The most distinctive residue of this site is a tryptophan exposed in a loop, flanked by arginines and preceded by a run of three tyrosines. It belongs to the large ribosomal subunit protein eL31 from the TACK group of archaea. The site is thus both strongly basic and rich in aromatic rings. Every structure and every verdict on binding below is computed; none is measured.

Target, eL31: MEERLLVIPLKRAYYYTRWRRVEKAVKLLKEKVAKHMKAKEVKLSTAVNEALWSRGAQKPPRRLEVKAVKDEDGVVWVRLQSEETS

Starting binder, a 64-residue minibinder: HEDDPSLDEIIEMYREDVRVLARLLREAIREGSLRGIREVRDEARRIHNIFVDLLRDWIRDNFQ

In silico complex, binder last:
Amino acid sequence: MEERLLVIPLKRAYYYTRWRRVEKAVKLLKEKVAKHMKAKEVKLSTAVNEALWSRGAQKPPRRLEVKAVKDEDGVVWVRLQSEETS
Amino acid sequence: HEDDPSLDEIIEMYREDVRVLARLLREAIREGSLRGIREVRDEARRIHNIFVDLLRDWIRDNFQ
């Protein structure tokens, strides 16, 4: 089991039309985490999804501070770093 | 920077954006929505400016 604290930039999502920004932010987050962790599959916690959508479909955060935990099957679960402290 | 897109990514993002804009423009025209047409126009300007900026940065970084 492997665990990392990551800060994932999501600014590139804003290069897409505003109606697709959060969708692209989700994809971008998964891609960058998969690269960092060499994951077969990336899953996002409910809190992460809520953070991405919290300001509506057109205003995802420009970066997200996450904790990525890779299990022995190569699946990575992504949680907010802030989830544990408040 | 890992945030800097490759030339292929710049082109592909722009192609995808234009495809979405064209679809939404056709829908707005079909609905007779002047507001919808103006929104697509405004977003098209933003997307074009992003493309130009990304291409300029790529040229600066790769031809010097």

On the target, the tyrosines are Tyr14, Tyr15 and Tyr16, and the loop continues through Thr17, Arg18, Trp19 and Arg20. Arg12, Lys24, Lys32 and Lys35 add positive charge nearby. The binder lays two helices and its N-terminal loop against this surface. The starting design is the first parent.

## Mutant 1: Glu43, Ile47, Leu54

The substitutions are Glu43 to Gly, Ile47 to Leu and Leu54 to Gln. In the parent, the Glu43 side chain hydrogen-bonds to the backbone of target Arg18 and packs against Thr17, Arg18 and Trp19. Ile47 covers Tyr16 and Thr17, and Leu54 sits on Tyr15.

Together they are predicted to destabilize the complex severely, and the parent stays. The model no longer places the binder with confidence, so there are no new contacts to read. Losing an acid beside arginines and a greasy side chain beside a tyrosine plausibly contributes, but the shares cannot be separated.

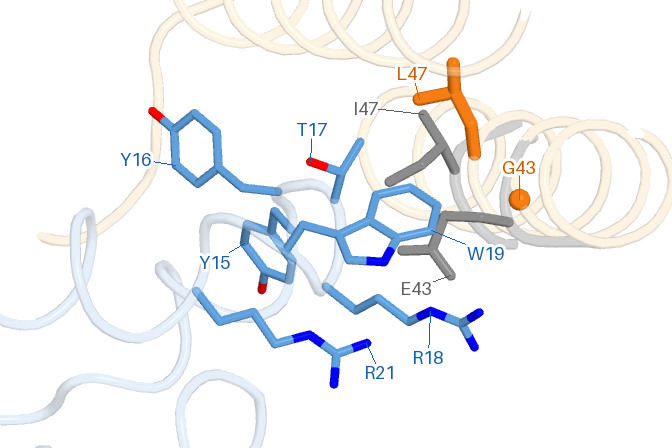
Glu43 to Gly and Ile47 to Leu near target Tyr16, Thr17, Arg18 and Trp19, with the old side chains gray, the new ones orange and the target's residues blue. Dashes in these pictures mark polar contacts in a single prediction; the discussion ignores those that don't recur across predictions.

## Mutant 2: Glu9, Val20, Leu21, Arg46

Here Glu9 to Gln, Val20 to Thr, Leu21 to Val and Arg46 to Glu are combined. Glu9 forms a salt bridge with target Arg12, while Val20 and Leu21 pack against Thr17. The Arg46 side chain hydrogen-bonds to the backbone of Tyr14 and Tyr16, despite lying near the like-charged Arg21.

This is probably a much worse binder, by prediction, and the parent is kept. Again no trustworthy arrangement emerges. Glutamate would remove the charge clash with Arg21, but it probably cannot replace arginine's backbone hydrogen bonds.

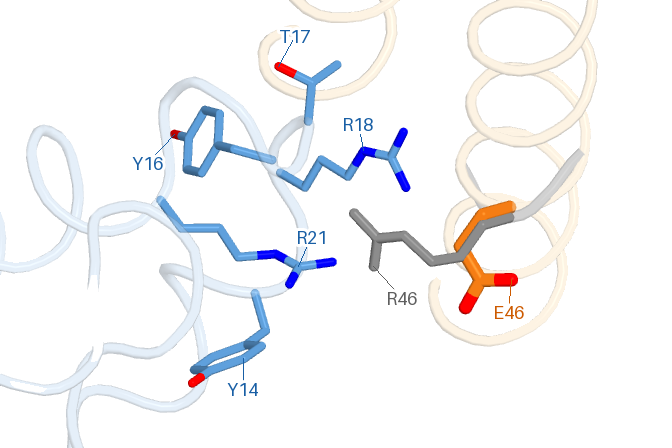
Arg46 to Glu, laid onto the parent's pose, near target Tyr14, Tyr16 and Arg21.

## Mutant 3: Leu24

A single substitution, Leu24 to Tyr, changes a helix 1 residue that packs against target Trp19.

Predicted affinity for the target: improved. This mutant becomes the parent. Tyr24 still packs on Trp19, now joined by Leu21, and the backbone of Asp4 gains a hydrogen bond to Arg12. Arg23 also comes near the like-charged Arg20. An aromatic ring probably suits the tryptophan better than leucine does.

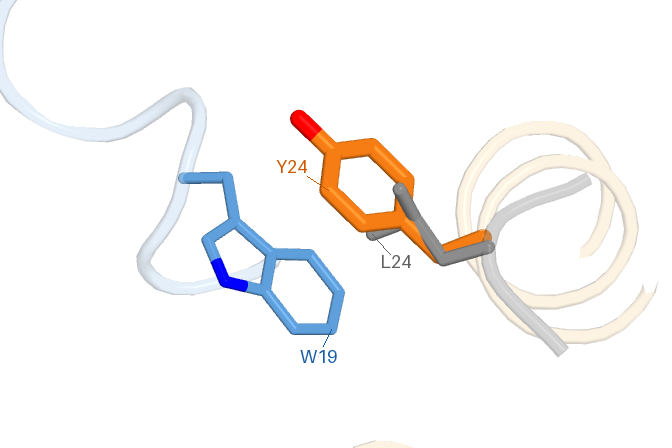
Leu24 to Tyr beside target Trp19.

## Mutant 4: Asp3, Asp4, Asp17, Val20

The substitutions are Asp3 to Trp, Asp4 to Trp, Asp17 to Phe and Val20 to Tyr. Asp3 packs on target Pro9, hydrogen-bonds to Arg12 through its backbone and forms a salt bridge with Lys32. Asp4 makes its own backbone hydrogen bond to Arg12. The Asp17 side chain hydrogen-bonds to the backbone of Thr17, and Val20 packs on Thr17 and Arg20.

Modelled binding is far worse than that of the parent, which carries on. No reliable pose remains. Three acids leave a basic surface at once, a likely though unproven cause.

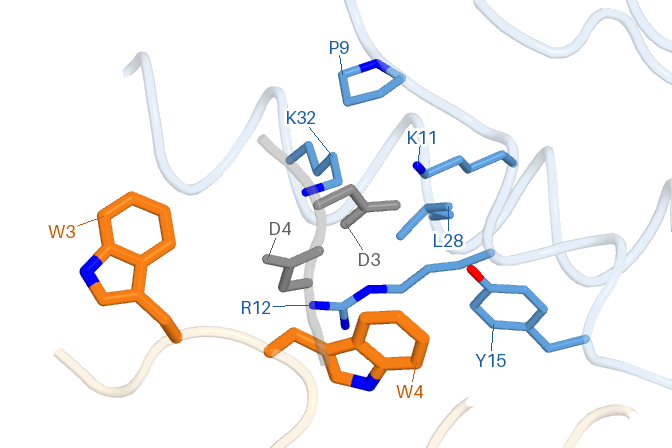
Asp3 to Trp and Asp4 to Trp, laid onto the parent's pose, near target Pro9, Arg12 and Lys32.

## Mutant 5: Asp3, Tyr24, Arg46

This mutant combines Asp3 to Leu, Tyr24 to Ser and Arg46 to Glu. The parent residues supply the Lys32 salt bridge, the packing on Trp19 and the backbone hydrogen bonds to Tyr14 and Tyr16, respectively.

The set is predicted to destabilize the complex with the target by a wide margin, so the parent stands. The binder has no dependable placement. Serine is too small to replace tyrosine's ring against Trp19, which may be part of the loss.

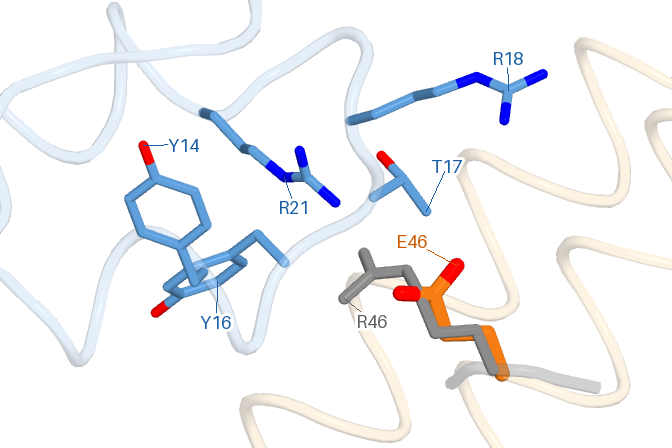
Arg46 to Glu, laid onto the parent's pose, near target Tyr14, Tyr16 and Arg21.

## Mutant 6: Asp17, Tyr24, Glu43, Phe51

Asp17 to Asn, Tyr24 to Leu, Glu43 to Asp and Phe51 to Lys come together. Asp17 and Tyr24 hold Thr17 and Trp19 as before. Glu43 now adds a salt bridge to its hydrogen bond with Arg18, and Phe51 has no steady target contact.

Probably a much worse binder, the prediction says; the parent remains. Its position on the target cannot be modelled with confidence. Leu24 was tolerated in the starting design, so it is unlikely to explain this alone. Aspartate keeps the charge of Glu43 but is shorter, and may fall short of Arg18.

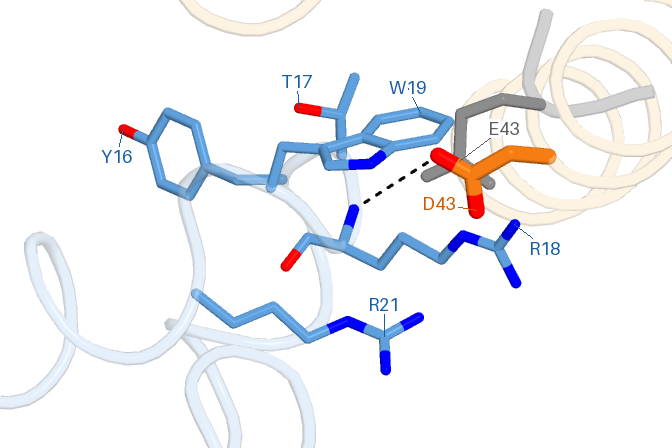
Glu43 to Asp near target Thr17, Arg18 and Trp19.

## Mutant 7: Glu16, Asp17, Arg23

The substitutions are Glu16 to Asp, Asp17 to Asn and Arg23 to Glu. Glu16 packs on target Tyr16 and forms salt bridges with Arg20 and Lys24. Asp17 hydrogen-bonds to the backbone of Thr17, and Arg23 sits near Arg20, like charge against like.

Affinity is predicted to have improved, and this becomes the parent. Asp16 keeps only the Lys24 salt bridge, while Glu23 forms a new one with Arg20. The Asn17 side chain now hydrogen-bonds to the backbone of both Tyr15 and Thr17. Met13 gains packing on Arg12, though Asp4 loses its hydrogen bond there. Turning a repulsion into an attraction at position 23 is a plausible contributor.

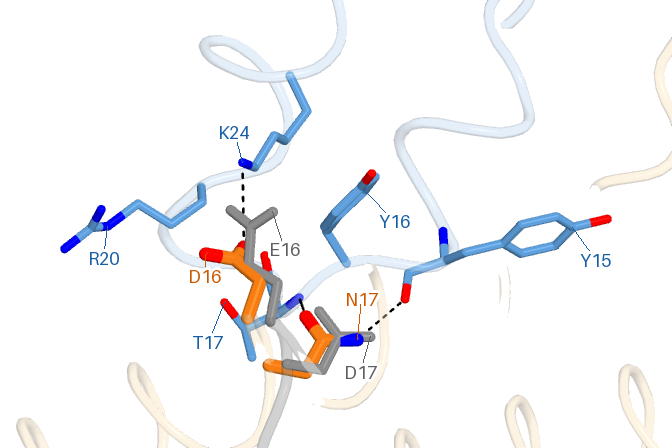
Glu16 to Asp and Asp17 to Asn near target Tyr15, Tyr16, Thr17, Arg20 and Lys24.

## Mutant 8: Pro5

Pro5 to Leu alters a loop residue that comes only marginally close to target Arg12.

Predicted binding is about on par with the parent, which is retained. Leu5 packs on Arg12 and Tyr15, and Val40 reaches Trp19. Against that, Asp3 loses its backbone hydrogen bond to Arg12 and Val20 lets go of Trp19. These gains and losses may simply offset.

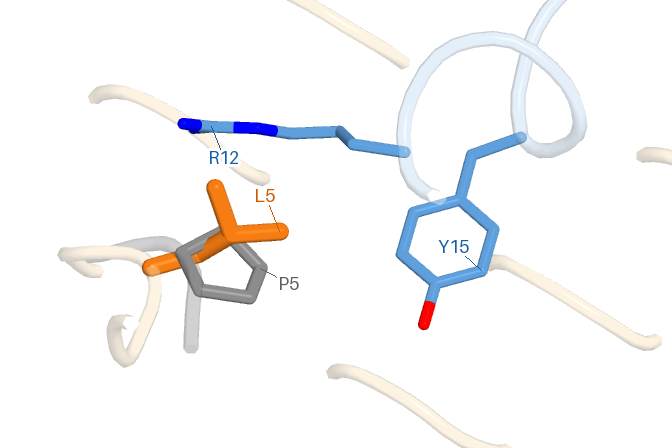
Pro5 to Leu near target Arg12 and Tyr15.

## Mutant 9: Arg15

Arg15 to Leu changes a helix 1 residue with no steady contact to the target.

The complex is predicted to be essentially unchanged, and the parent is kept. Leu15 makes no steady contact either, which fits a position outside the interface.

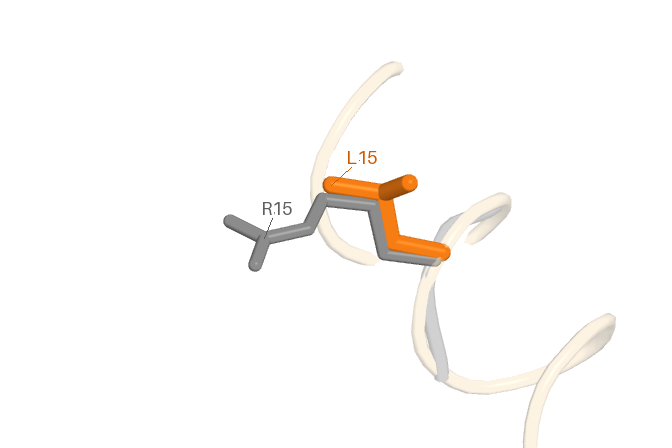
Arg15 to Leu, with no target residue close enough to be drawn.

## Mutant 10: Asp3, Glu9, Glu23, Ile50

Asp3 to Ala, Glu9 to Asn, Glu23 to Gln and Ile50 to Met are made together. The three acids form salt bridges with target Lys32, Arg12 and Arg20, respectively; Ile50 packs on Tyr15.

This is probably a worse binder, according to the model, and the parent stays. Ala3 retains only its backbone hydrogen bond to Arg12, and Asn9 and Gln23 make only marginal contact with their arginines. Met50 still covers Tyr15. The likeliest reason is the loss of three charge pairs.

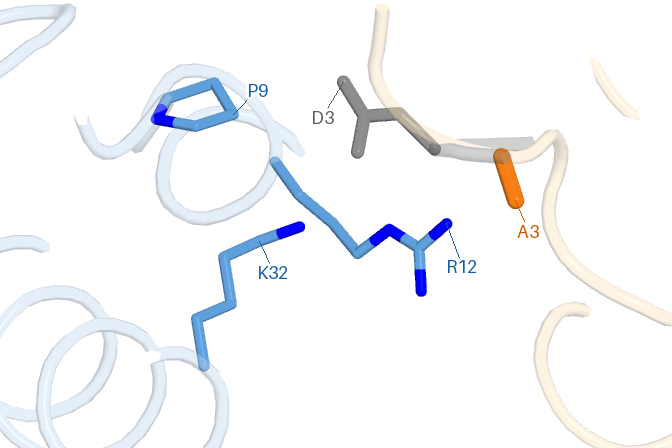
Asp3 to Ala near target Pro9, Arg12 and Lys32.

## Mutant 11: Leu21

Leu21 to Lys is tested alone. Leu21 packs on target Thr17 and Trp19.

Predicted affinity: much worsened. The parent is unchanged. Lys21 finds no steady contact, and although Val40 reaches Trp19, Val20 loses it. A positive charge is probably unwelcome among so many arginines and lysines, and the packing of leucine is gone.

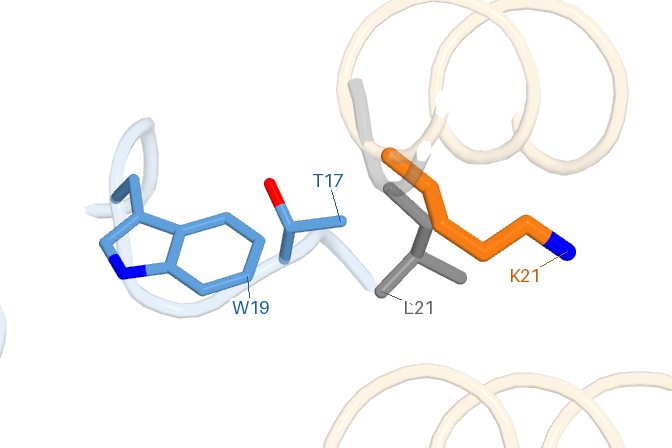
Leu21 to Lys near target Thr17 and Trp19.

## Mutant 12: Glu9, Arg46, Ile47

The substitutions are Glu9 to Ser, Arg46 to Gln and Ile47 to Tyr. They touch the Arg12 salt bridge, the hydrogen bonds to the backbone of Tyr14 and Tyr16, and the packing on Tyr16 and Thr17.

Computed binding is far worse than the parent's, so the parent continues. The model cannot settle on a pose. Glutamine is shorter than arginine and may not reach the same backbone, but the three effects are not separable.

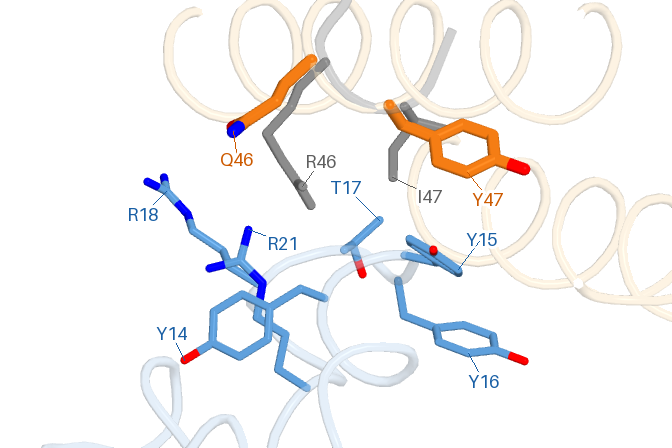
Arg46 to Gln and Ile47 to Tyr near target Tyr14, Tyr16 and Thr17.

## Mutant 13: Asp4, Glu9, Glu23, Leu54

Asp4 to Glu, Glu9 to Ala, Glu23 to Asp and Leu54 to Phe are combined. Asp4 lies at the fringe of Arg12, Glu9 and Glu23 pair with Arg12 and Arg20, and Leu54 packs on Tyr15.

The combination is predicted to destabilize the complex strongly; the parent holds. Phe54 still packs on Tyr15, but both salt bridges vanish, as the shorter Asp23 makes no steady contact. That accounts for some loss, though the contacts do not explain why it is so large.

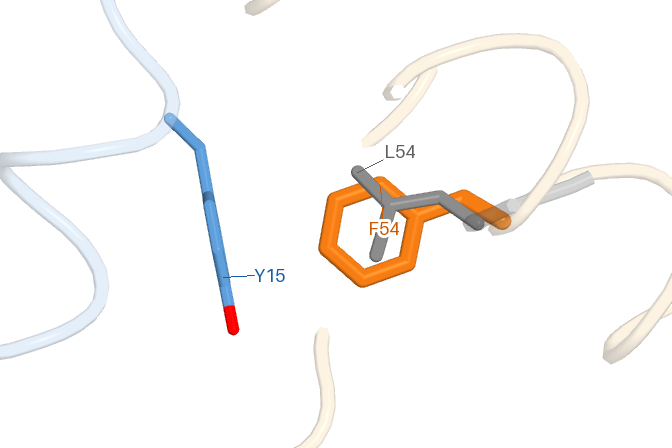
Leu54 to Phe beside target Tyr15.

## Mutant 14: Asp3, Leu21, Glu43

Asp3 to Lys, Leu21 to Lys and Glu43 to Ala replace the Lys32 salt bridge, the packing on Thr17 and Trp19, and the polar hold on Arg18.

Probably a far worse binder, as predicted, and the parent remains. No credible pose survives. Leu21 to Lys is already very damaging alone, and a second lysine facing a basic target likely adds repulsion.

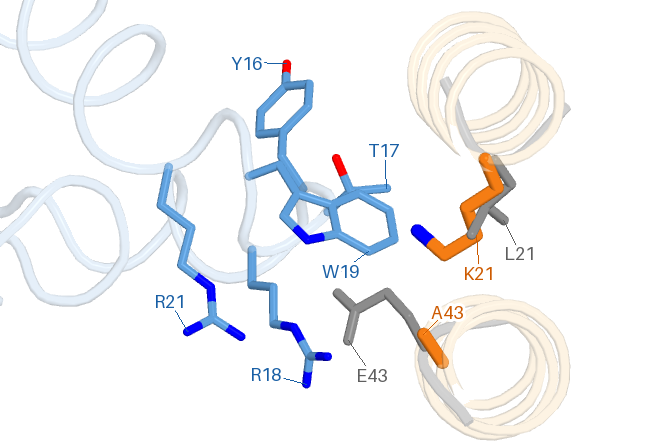
Glu43 to Ala and Leu21 to Lys, laid onto the parent's pose, near target Thr17, Arg18 and Trp19.

## Mutant 15: Leu21, Ile47, Ile50, Leu54

Four greasy positions change: Leu21 to His, Ile47 to Phe, Ile50 to Thr and Leu54 to Val. In the parent they cover target Thr17 and Trp19, Tyr16 and Thr17, and, for the last two, Tyr15.

Affinity is predicted to be heavily worsened, and the parent is kept. The modelled placement is unreliable. Smaller or more polar side chains probably cover the tyrosines and Trp19 less well.

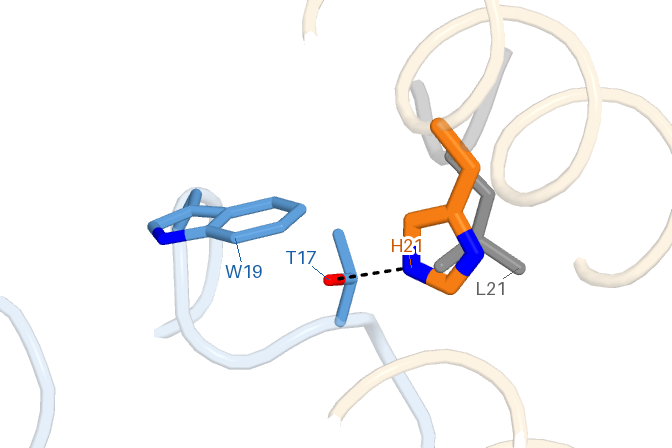
Leu21 to His near target Thr17 and Trp19.

## Mutant 16: Asp3, Glu39, Glu43, Arg46

The substitutions are Asp3 to Met, Glu39 to Met, Glu43 to Val and Arg46 to Ala. Glu39 lies at the edge of target Arg18; the others hold Lys32, Arg18 and the tyrosine backbone.

Binding is predicted to be worse than the parent's, which stays. The binder also shifts to a different pose, where Met39 packs on target Glu50, Trp53 and Ser54, and Val43 on Trp53. Met3 and Ala46 touch nothing steadily. Without its charged anchors, the greasier surface may simply favor another patch.

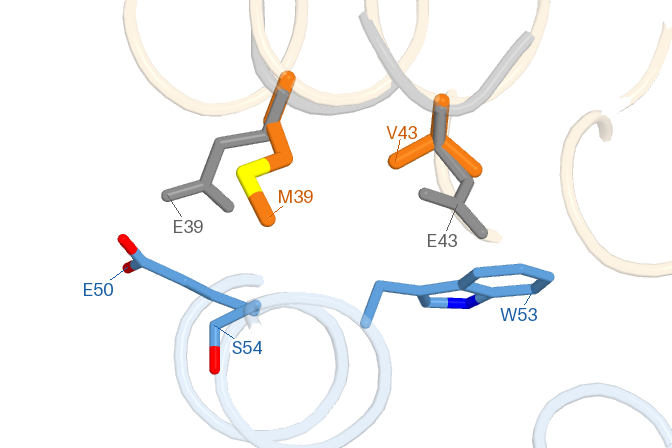
Glu43 to Val and Glu39 to Met near target Glu50, Trp53 and Ser54, with the old binder laid onto the new pose.

## Mutant 17: Leu54

Leu54 to Tyr is tested alone, at the helix 2 residue that packs on target Tyr15.

It is predicted to destabilize the complex, and the parent stays. Tyr54 has no steady contact, although Ile10 now packs on Tyr15. Tyrosine is bulkier and more polar than leucine, and may not fit here.

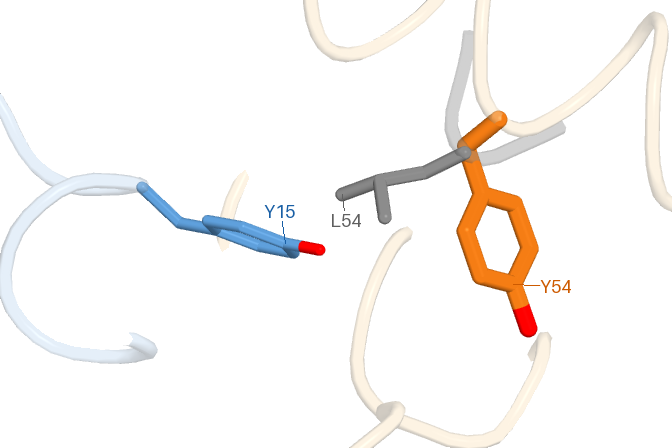
Leu54 to Tyr beside target Tyr15.

## Mutant 18: Asp4, Pro5, Tyr14, His48

Asp4 to Pro, Pro5 to Leu, Tyr14 to Phe and His48 to Trp are combined. Asp4 and Pro5 come only marginally close to target Arg12; binder residues Tyr14 and His48 have no steady contact.

Probably a better binder, the model predicts, and it replaces the parent. Leu5 packs on Arg12 and Tyr15, and Glu2 now packs on Pro9 and Arg12 and forms a salt bridge with Arg12. Glu9 loses its own salt bridge there. Pro5 to Leu alone is neutral, so the gain needs something more, perhaps Glu2's new charge pairing. Phe14 and Trp48 still touch nothing steadily.

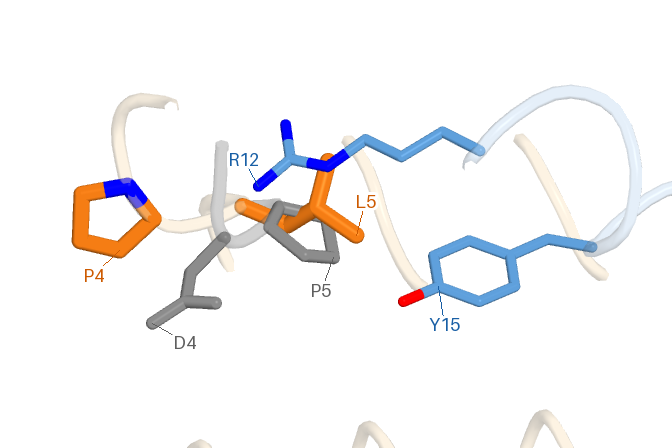
Pro5 to Leu and Asp4 to Pro near target Arg12 and Tyr15.

## The final design

This last mutant is the best of the run, and is predicted to bind far better than the starting design.

Final binder: HEDPLSLDEIIEMFRDNVRVLAEYLREAIREGSLRGIREVRDEARRIWNIFVDLLRDWIRDNFQ

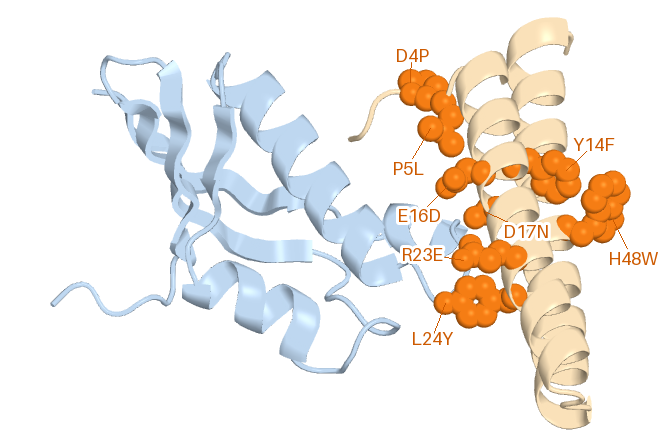
The whole final complex, with the target pale blue, the binder pale orange and the side chains that differ from the start as orange spheres.

## What this target wants from a binder

The predictions favor a greasy core ringed by acids. Leu21 and Tyr24 cover target Trp19. Position 21 needs a hydrophobic side chain, since lysine alone is very costly, and position 24 gains from an aromatic ring. Ile47, Ile50 and Leu54 cover the tyrosines. Leucine is preferred to tyrosine at 54, while the verdicts at 47 and 50 come only from combinations.

Around that core, acids suit the arginines and lysines: Glu2 and Asp3 at the N-terminus, Asp16 facing Lys24, Glu23 facing Arg20 and Glu43 holding Arg18. Every mutant that changes Glu43 or Asp3 is predicted to be worse, though always alongside other substitutions. Asn17 and Arg46 serve differently, hydrogen-bonding to the target's backbone. Arg46 is the one positive charge that seems to earn its place, again with the doubt that it never changes alone.

What to avoid is added positive charge facing the site, small or polar residues in the greasy core, and stripping several acids at once. Positions away from the target, such as 15, appear free to vary.